The target was a DUF1902 domain-containing protein from Caulobacteraceae.

Target sequence: MARTFYVKAIWAPEAEVWCSESDIPGLVLQSETLEEFEDLIRHFAPDLLASNLNIHEAVTIRFDASRQLDVAAA

Starting nanobody (VHH), numbered sequentially along the chain: QVQLQESGGGLVQAGGSLRLSCAASERLDSRYAVGWFRQGPGKEREFAAAIVFIFDRTYYADSVKGRFTISRDNDKNTVYLQMNSLKPDDTAVYYCAAVRLAGALMDFSPSDFDYWGQGTQVTVSS

Predicted complex (target, then binder):
Amino acid sequence: MARTFYVKAIWAPEAEVWCSESDIPGLVLQSETLEEFEDLIRHFAPDLLASNLNIHEAVTIRFDASRQLDVAAA
Amino acid sequence: QVQLQESGGGLVQAGGSLRLSCAASERLDSRYAVGWFRQGPGKEREFAAAIVFIFDRTYYADSVKGRFTISRDNDKNTVYLQMNSLKPDDTAVYYCAAVRLAGALMDFSPSDFDYWGQGTQVTVSS
Repeated sequence: MARTFYVKAIWAPEAEVWCSESDIPGLVLQSETLEEFEDLIRHFAPDLLASNLNIHEAVTIRFDASRQLDVAAA
Repeated sequence: QVQLQESGGGLVQAGGSLRLSCAASERLDSRYAVGWFRQGPGKEREFAAAIVFIFDRTYYADSVKGRFTISRDNDKNTVYLQMNSLKPDDTAVYYCAAVRLAGALMDFSPSDFDYWGQGTQVTVSS
């Protein structure tokens, strides 16, 4: 059974970037777009899974993103 | 051109506490991360703790978890490392390092950080 990990991208309005929260040890990501964020996951998560958790096979990553919008009154 | 200056090192008995300070020469905006690294005699520089300024997220090496606490004071442009329950194995030169994040930190490797202080000696006697 493939292991499932999570990565959450949280928008930081003052910095104007997406920031990571994850159960993959050592994974710290920041990017201006979600497309770039997903690319960073694919590029860096395998190395951390191997080095920190000794996982050398494919895994599933549940990817969530959240952002707060301020909406003016009608 | 960020310049970092550590202070607060010294000699302390095992079981004691020290607080290290890292002052930055200019305001570090919210995209920064600051880390503490240490180098013991004959050893390579190793990660101890880091704070990512967005949400003040903190990270610790296993060897210091529960004993060290990293924090910052944005008004003073300073990052602190509170070191409690010190052991002789904690003896090292402690370095402050900073980077403005534009991607990933790879397990807080020293190569991820662009700016470094000159270090402060911490010596823990038995």

All structures and outcomes here were computed, not measured, with effects on binding inferred from how the modelled interfaces scored.

The first design carried Ile54Phe in the nanobody's CDR2 and ranked far lower than the starting sequence. Ile54 had rested against the target's Ala12, Ala15 and Cys19, whereas the phenylalanine version could not be docked reliably. These small residues may form a surface that suits a compact side chain better than a rigid ring. The starting sequence remained the parent sequence, the one edited next and used for comparison.

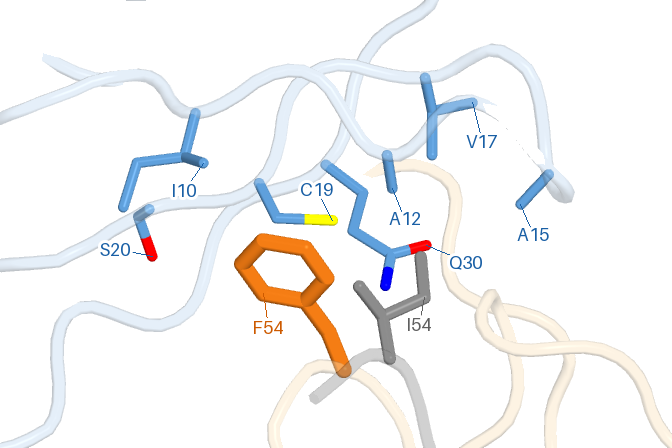
Ile54Phe with target Ala12, Ala15 and Cys19, showing the old side chain in gray, the new one in orange and the target's residues in blue. In every panel, a dashed line is a polar contact in that particular model; the text goes by what most predictions agree on, which may be fewer bonds.

Arg31Leu, in CDR1, was predicted to impair binding severely and was discarded. The arginine had lain against the target's Ala15 and Val17 and formed a salt bridge with its Glu32. With leucine, no dependable complex emerged. Leucine offers hydrocarbon surface but lacks arginine's reach and positive charge, which probably mattered beside an acidic residue.

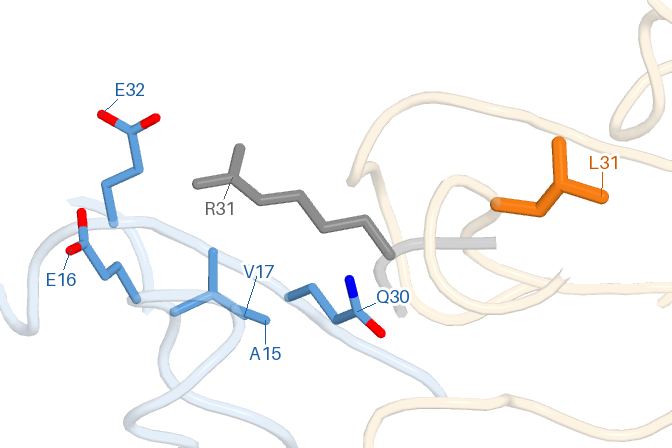
Arg31Leu laid onto the earlier design's pose, with target Ala15, Val17 and Glu32.

Leu101Phe, in CDR3, scored far above the parent sequence. Leucine had touched only the target's Gln30. Phenylalanine kept that contact, reached target Val28 and made a hydrogen bond to Gln30 through its own backbone. Further along the loop, binder Asp107 gained a backbone-to-backbone hydrogen bond with target Gly26. The broader ring may therefore have helped seat the whole loop. This design became the parent sequence.

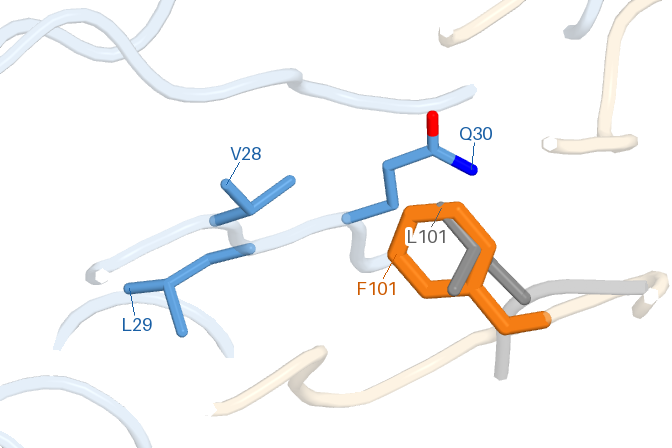
Leu101Phe with target Val28, Leu29 and Gln30.

Asp107Ser, also in CDR3, was predicted to be tolerated, ranking about level with the parent sequence, and was not adopted. Like aspartate, serine hydrogen-bonded to the target's Asn52 and kept the main-chain bond to its Gly26. A small polar group seemed sufficient, with no need for a negative charge.

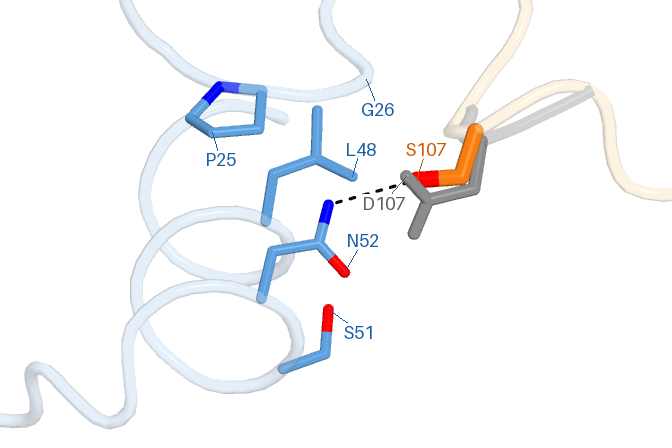
Asp107Ser with target Gly26, Ser51 and Asn52.

Phe55Met, in CDR2, left predicted binding essentially unchanged, so phenylalanine stayed. In the parent sequence, the ring lay against the target's Ile10 and Cys19, while methionine touched only Ile10. The contact with Cys19 apparently contributed little.

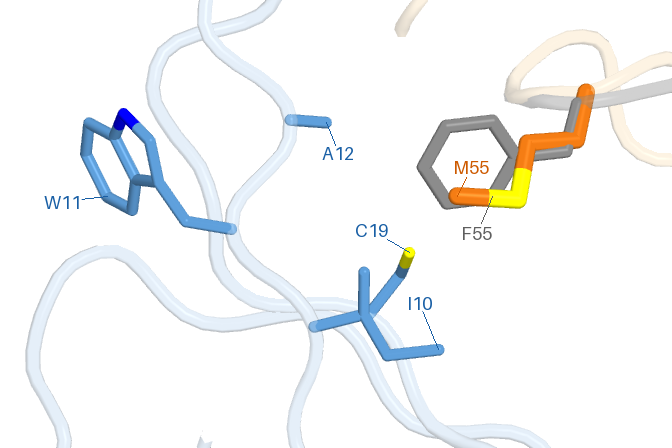
Phe55Met with target Ile10, Ala12 and Cys19.

With Tyr59Phe, another CDR2 edit, the design scored about the same as the parent sequence and was set aside. Both rings rested on the target's Val28. The edit removed only a hydroxyl group, which evidently added little to this hydrophobic contact.

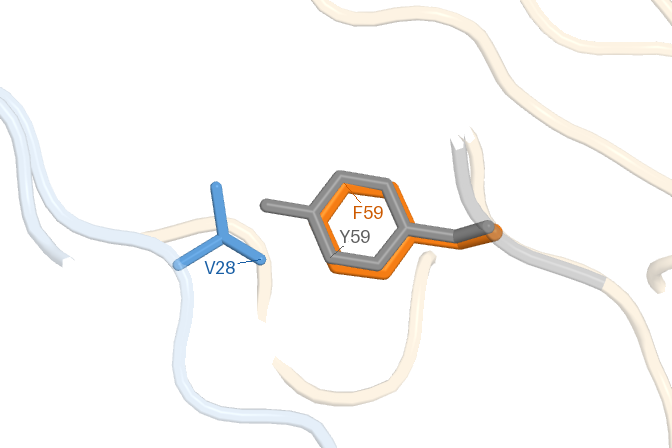
Tyr59Phe with target Val28.

Arg57Lys, in the same loop, was predicted to be neutral and was not carried forward. Arginine had donated a hydrogen bond to the backbone of target Ser20 and formed a salt bridge with target Glu21. Lysine preserved the hydrogen bond but lost the bridge, although it too is positively charged. A salt bridge can be worth little when water competes for both partners, which may have been the case here.

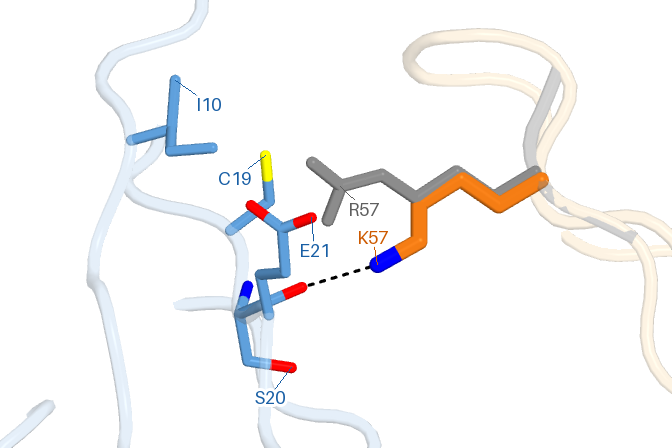
Arg57Lys with target Ser20 and Glu21.

Phe101Glu was predicted to be highly damaging and was rejected. The CDR3 ring had covered the target's Val28 and Gln30, but with glutamate the model found no convincing placement for the nanobody. Leucine and phenylalanine had both supplied nonpolar surface here. A carboxylate is costly to withdraw from water and was probably a poor substitute.

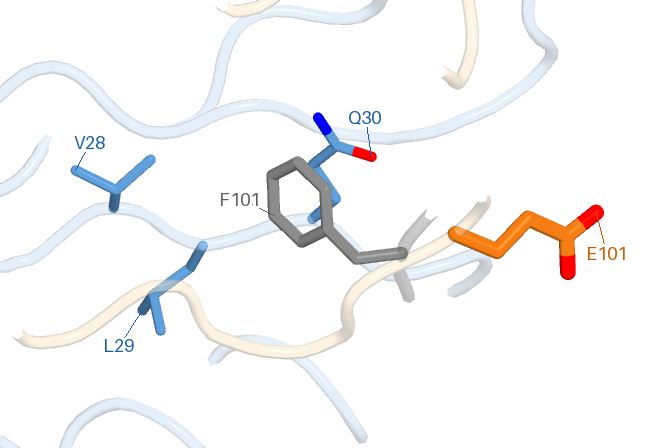
Phe101Glu with target Val28, Leu29 and Gln30.

Arg31Thr ranked far lower than the parent sequence, which kept its arginine. That residue hydrogen-bonded to the backbone of target Ala15, lay against Val17 and paired with Glu32. Threonine only grazed the target's Ala15 and Gln30, and the distant bond between binder Asp107 and target Gly26 also disappeared. Taken with the leucine result, this suggested that the site needed a long, positively charged hydrogen-bond donor.

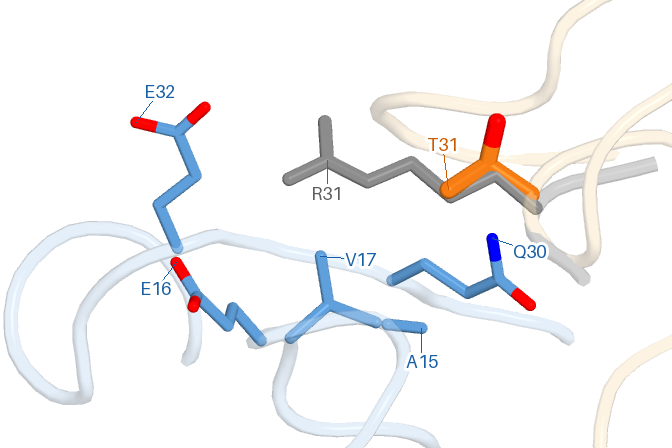
Arg31Thr with target Ala15, Val17, Gln30 and Glu32.

Met106Phe, in CDR3, scored below the parent sequence and was dropped. Methionine had nestled against Phe44 and Leu48 on a target helix. Phenylalanine touched both and also reached the target's Asp47, so an added contact did not mean a better interface. The stiff ring may have been too bulky to sit comfortably against the helix.

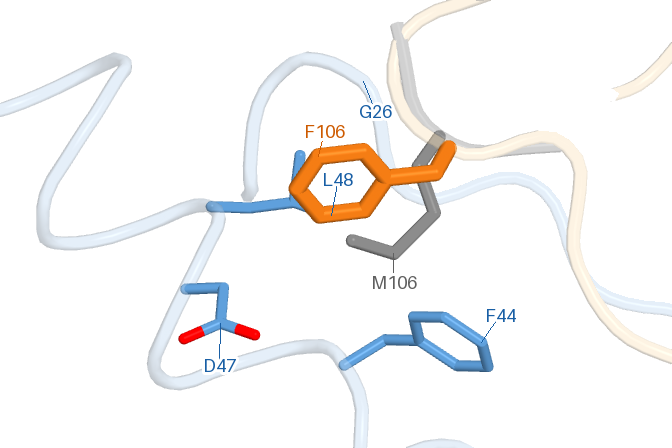
Met106Phe with target Phe44, Asp47 and Leu48.

Ile54Leu was predicted to impair binding, so isoleucine was retained. Leucine kept the contacts with target Ala12, Ala15 and Cys19 and added one with Gln30, which left the contacts alone unable to explain the decline. The two isomers differ in where they branch. Given the earlier phenylalanine result, this patch probably depended on shape as well as hydrophobicity.

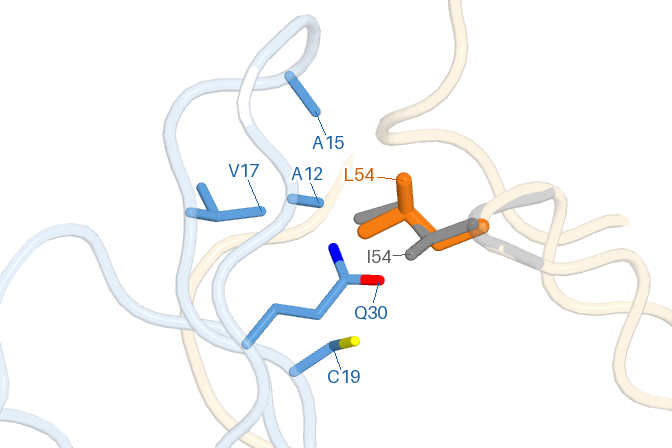
Ile54Leu with target Ala12, Ala15, Cys19 and Gln30.

The CDR3 edit Gly103Leu scored far below the parent sequence and went no further. Glycine's main chain had hydrogen-bonded to that of target Gln30. Leucine kept this bond and added contacts with target Ser31 and Leu40, while binder Asp107 came against target Leu48. However, binder Arg31 lost both its hydrogen bond to Ala15 and its salt bridge to Glu32. Making room for a side chain seemed to shift the nanobody at the expense of CDR1.

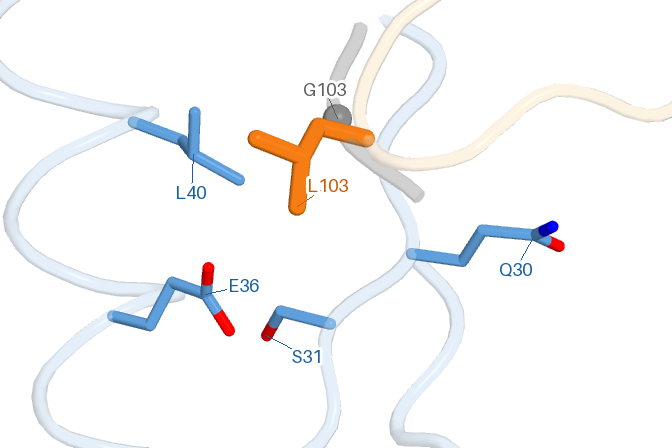
Gly103Leu with target Gln30, Ser31 and Leu40.

For Phe101Thr, the prediction was a severe impairment of binding, and the edit was discarded. The ring's contacts with target Val28 and Gln30 gave way to a complex that could not be modelled with confidence. Threonine is uncharged, so charge alone could not account for both this result and the glutamate one. The common factor was more likely the loss of a large hydrophobic side chain.

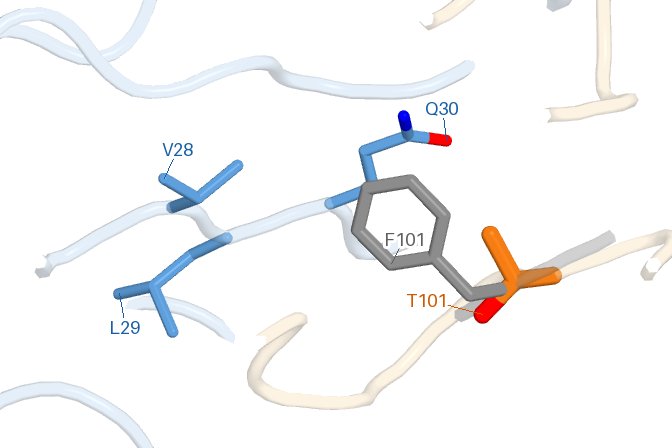
Phe101Thr with target Val28, Leu29 and Gln30.

Gly103Thr was predicted to be very damaging, and glycine remained. The backbone bond to target Gln30 survived, and threonine touched target Leu40. Elsewhere, binder Arg31 lost its hydrogen bond to target Ala15, and binder Ile54 lost contact with target Ala12. Both replacements of this glycine had thus disturbed other loops, suggesting that the close approach of the two backbones left little room for a side chain.

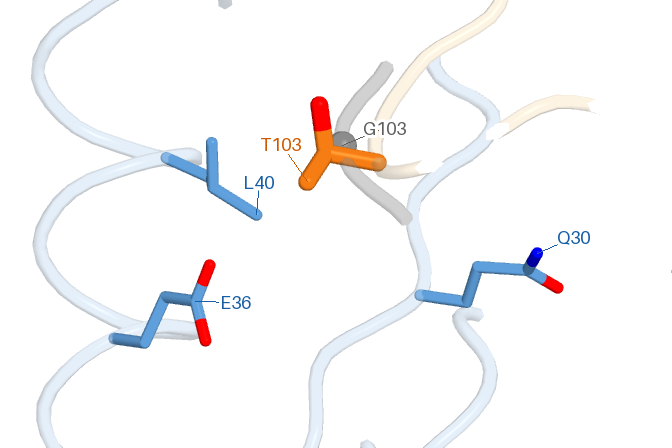
Gly103Thr with target Gln30, Glu36 and Leu40.

Phe55Gln ranked about even with the parent sequence and was not taken up. Phenylalanine had touched the target's Ile10 and Cys19, whereas glutamine made no lasting contact with the target. Together with the methionine result, this implied that a residue could sit in the interface while contributing little to predicted binding.

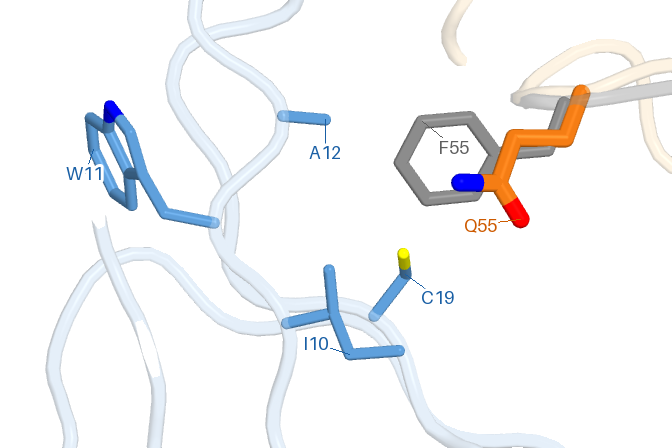
Phe55Gln with target Ile10, Ala12 and Cys19.

Asp107Asn was predicted to be advantageous and became part of the parent sequence, alongside Phe101. The hydrogen bond to target Asn52 and the backbone bond to target Gly26 were present before and after, so the contacts did not explain the gain. Removing a negative charge near an acidic target may have helped, but neutral serine had brought no benefit. Perhaps asparagine did better by shedding the charge while keeping aspartate's shape and reach.

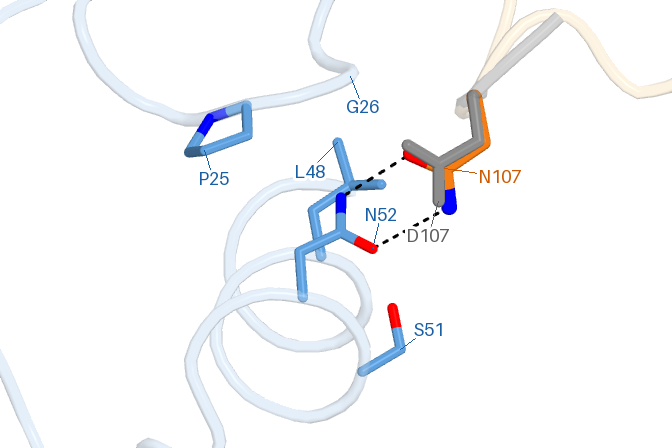
Asp107Asn with target Gly26, Leu48 and Asn52.

Phe108Tyr, in CDR3, ranked lower than the new parent sequence and was rejected. Phenylalanine had rested on the target's Val28, and tyrosine touched target Gly26 as well. The added hydroxyl found no hydrogen-bond partner on the target, so it may have crowded the loop or been shielded from water without compensation.

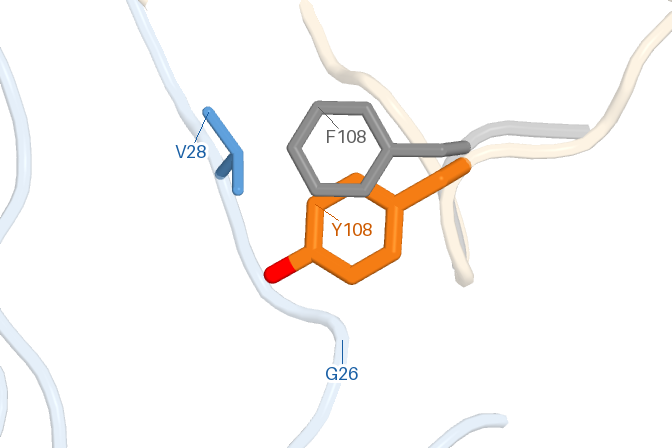
Phe108Tyr with target Gly26 and Val28.

Asn107Thr scored far below the parent sequence, so asparagine stayed. The hydrogen bonds to target Gly26 and Asn52 were lost, leaving threonine only brushing those residues and Leu48. Aspartate, serine and asparagine had all supported both bonds. Unlike them, threonine branches at its beta carbon, which may have forced the loop out of its bonding geometry.

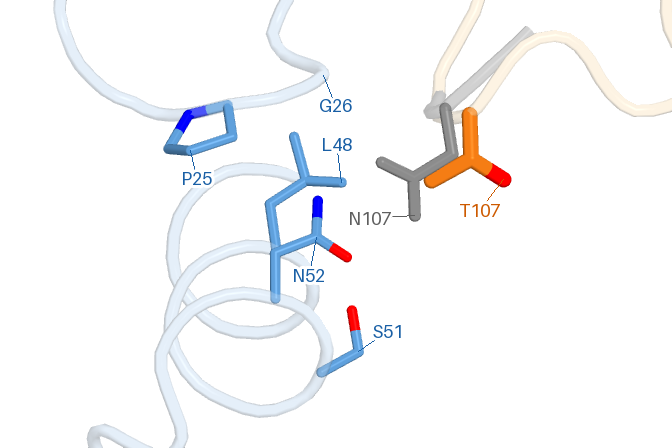
Asn107Thr with target Gly26, Leu48 and Asn52.

Met106Ala was predicted to improve binding and was kept. Despite its small size, alanine still touched the target's Phe44 and Leu48. Binder Asn107 gained a contact with Leu48, although binder Phe101 lost its contact with target Val28. Alanine had ranked above methionine and phenylalanine below it, which suggested that less bulk let the loop settle closer to the helix.

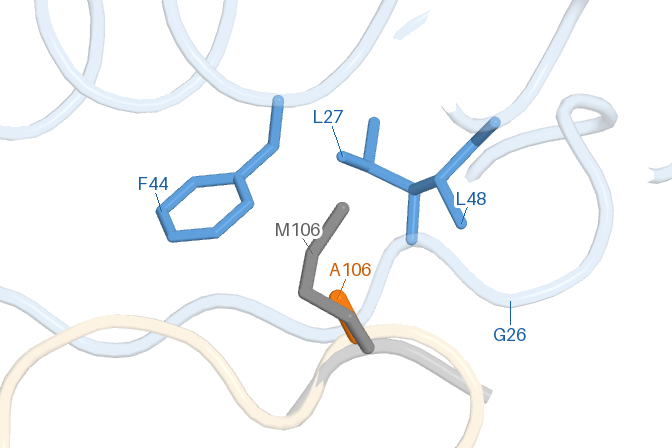
Met106Ala with target Phe44 and Leu48.

The best design overall combined Leu101Phe/Met106Ala/Asp107Asn, all in CDR3. It ranked far higher than the starting sequence, and its interface was predicted with confidence.

Final sequence: QVQLQESGGGLVQAGGSLRLSCAASERLDSRYAVGWFRQGPGKEREFAAAIVFIFDRTYYADSVKGRFTISRDNDKNTVYLQMNSLKPDDTAVYYCAAVRFAGALANFSPSDFDYWGQGTQVTVSS

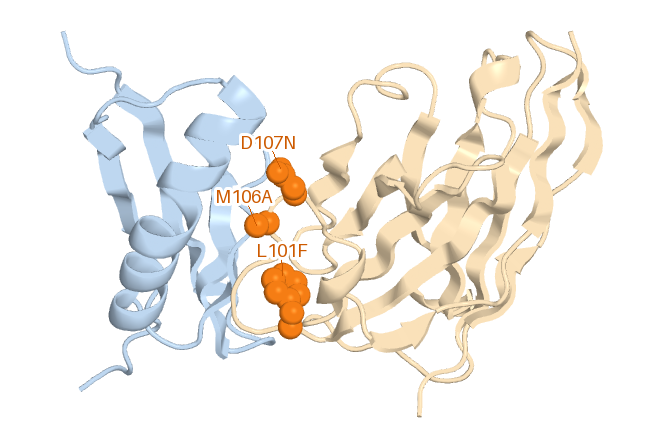
The whole final complex, with the target in pale blue, the binder in pale orange and the side chains that differ from the start as orange spheres.

Against this target, the predictions favored a CDR3 running close along the target's backbone, with main-chain hydrogen bonds from binder Gly103, Leu105 and Asn107 to target Gln30, Val28 and Gly26, respectively. Within that loop they favored a large hydrophobic ring at 101 beside target Gln30, glycine at 103, and a small side chain at 106 against target Phe44 and Leu48. Position 107 did best with asparagine facing target Asn52, and 108 with phenylalanine on target Val28. Binder Ala104 and Leu105 also touched the target but were never varied.

Outside CDR3, predicted binding relied on binder Arg31 reaching the target's Glu32 and Ala15 backbone, and on binder Ile54 fitting the patch of Ala12, Ala15 and Cys19. Binder positions 55, 57 and 59 accepted the replacements tried without benefit or penalty.

The predictions argued against short or uncharged residues at 31, differently shaped hydrophobic residues at 54, polar residues at 101, side chains at 103, bulk at 106, beta-branching at 107 and a ring hydroxyl at 108. Larger side chains often added contacts yet ranked lower, so the models favored a close fit that preserved the existing hydrogen bonds.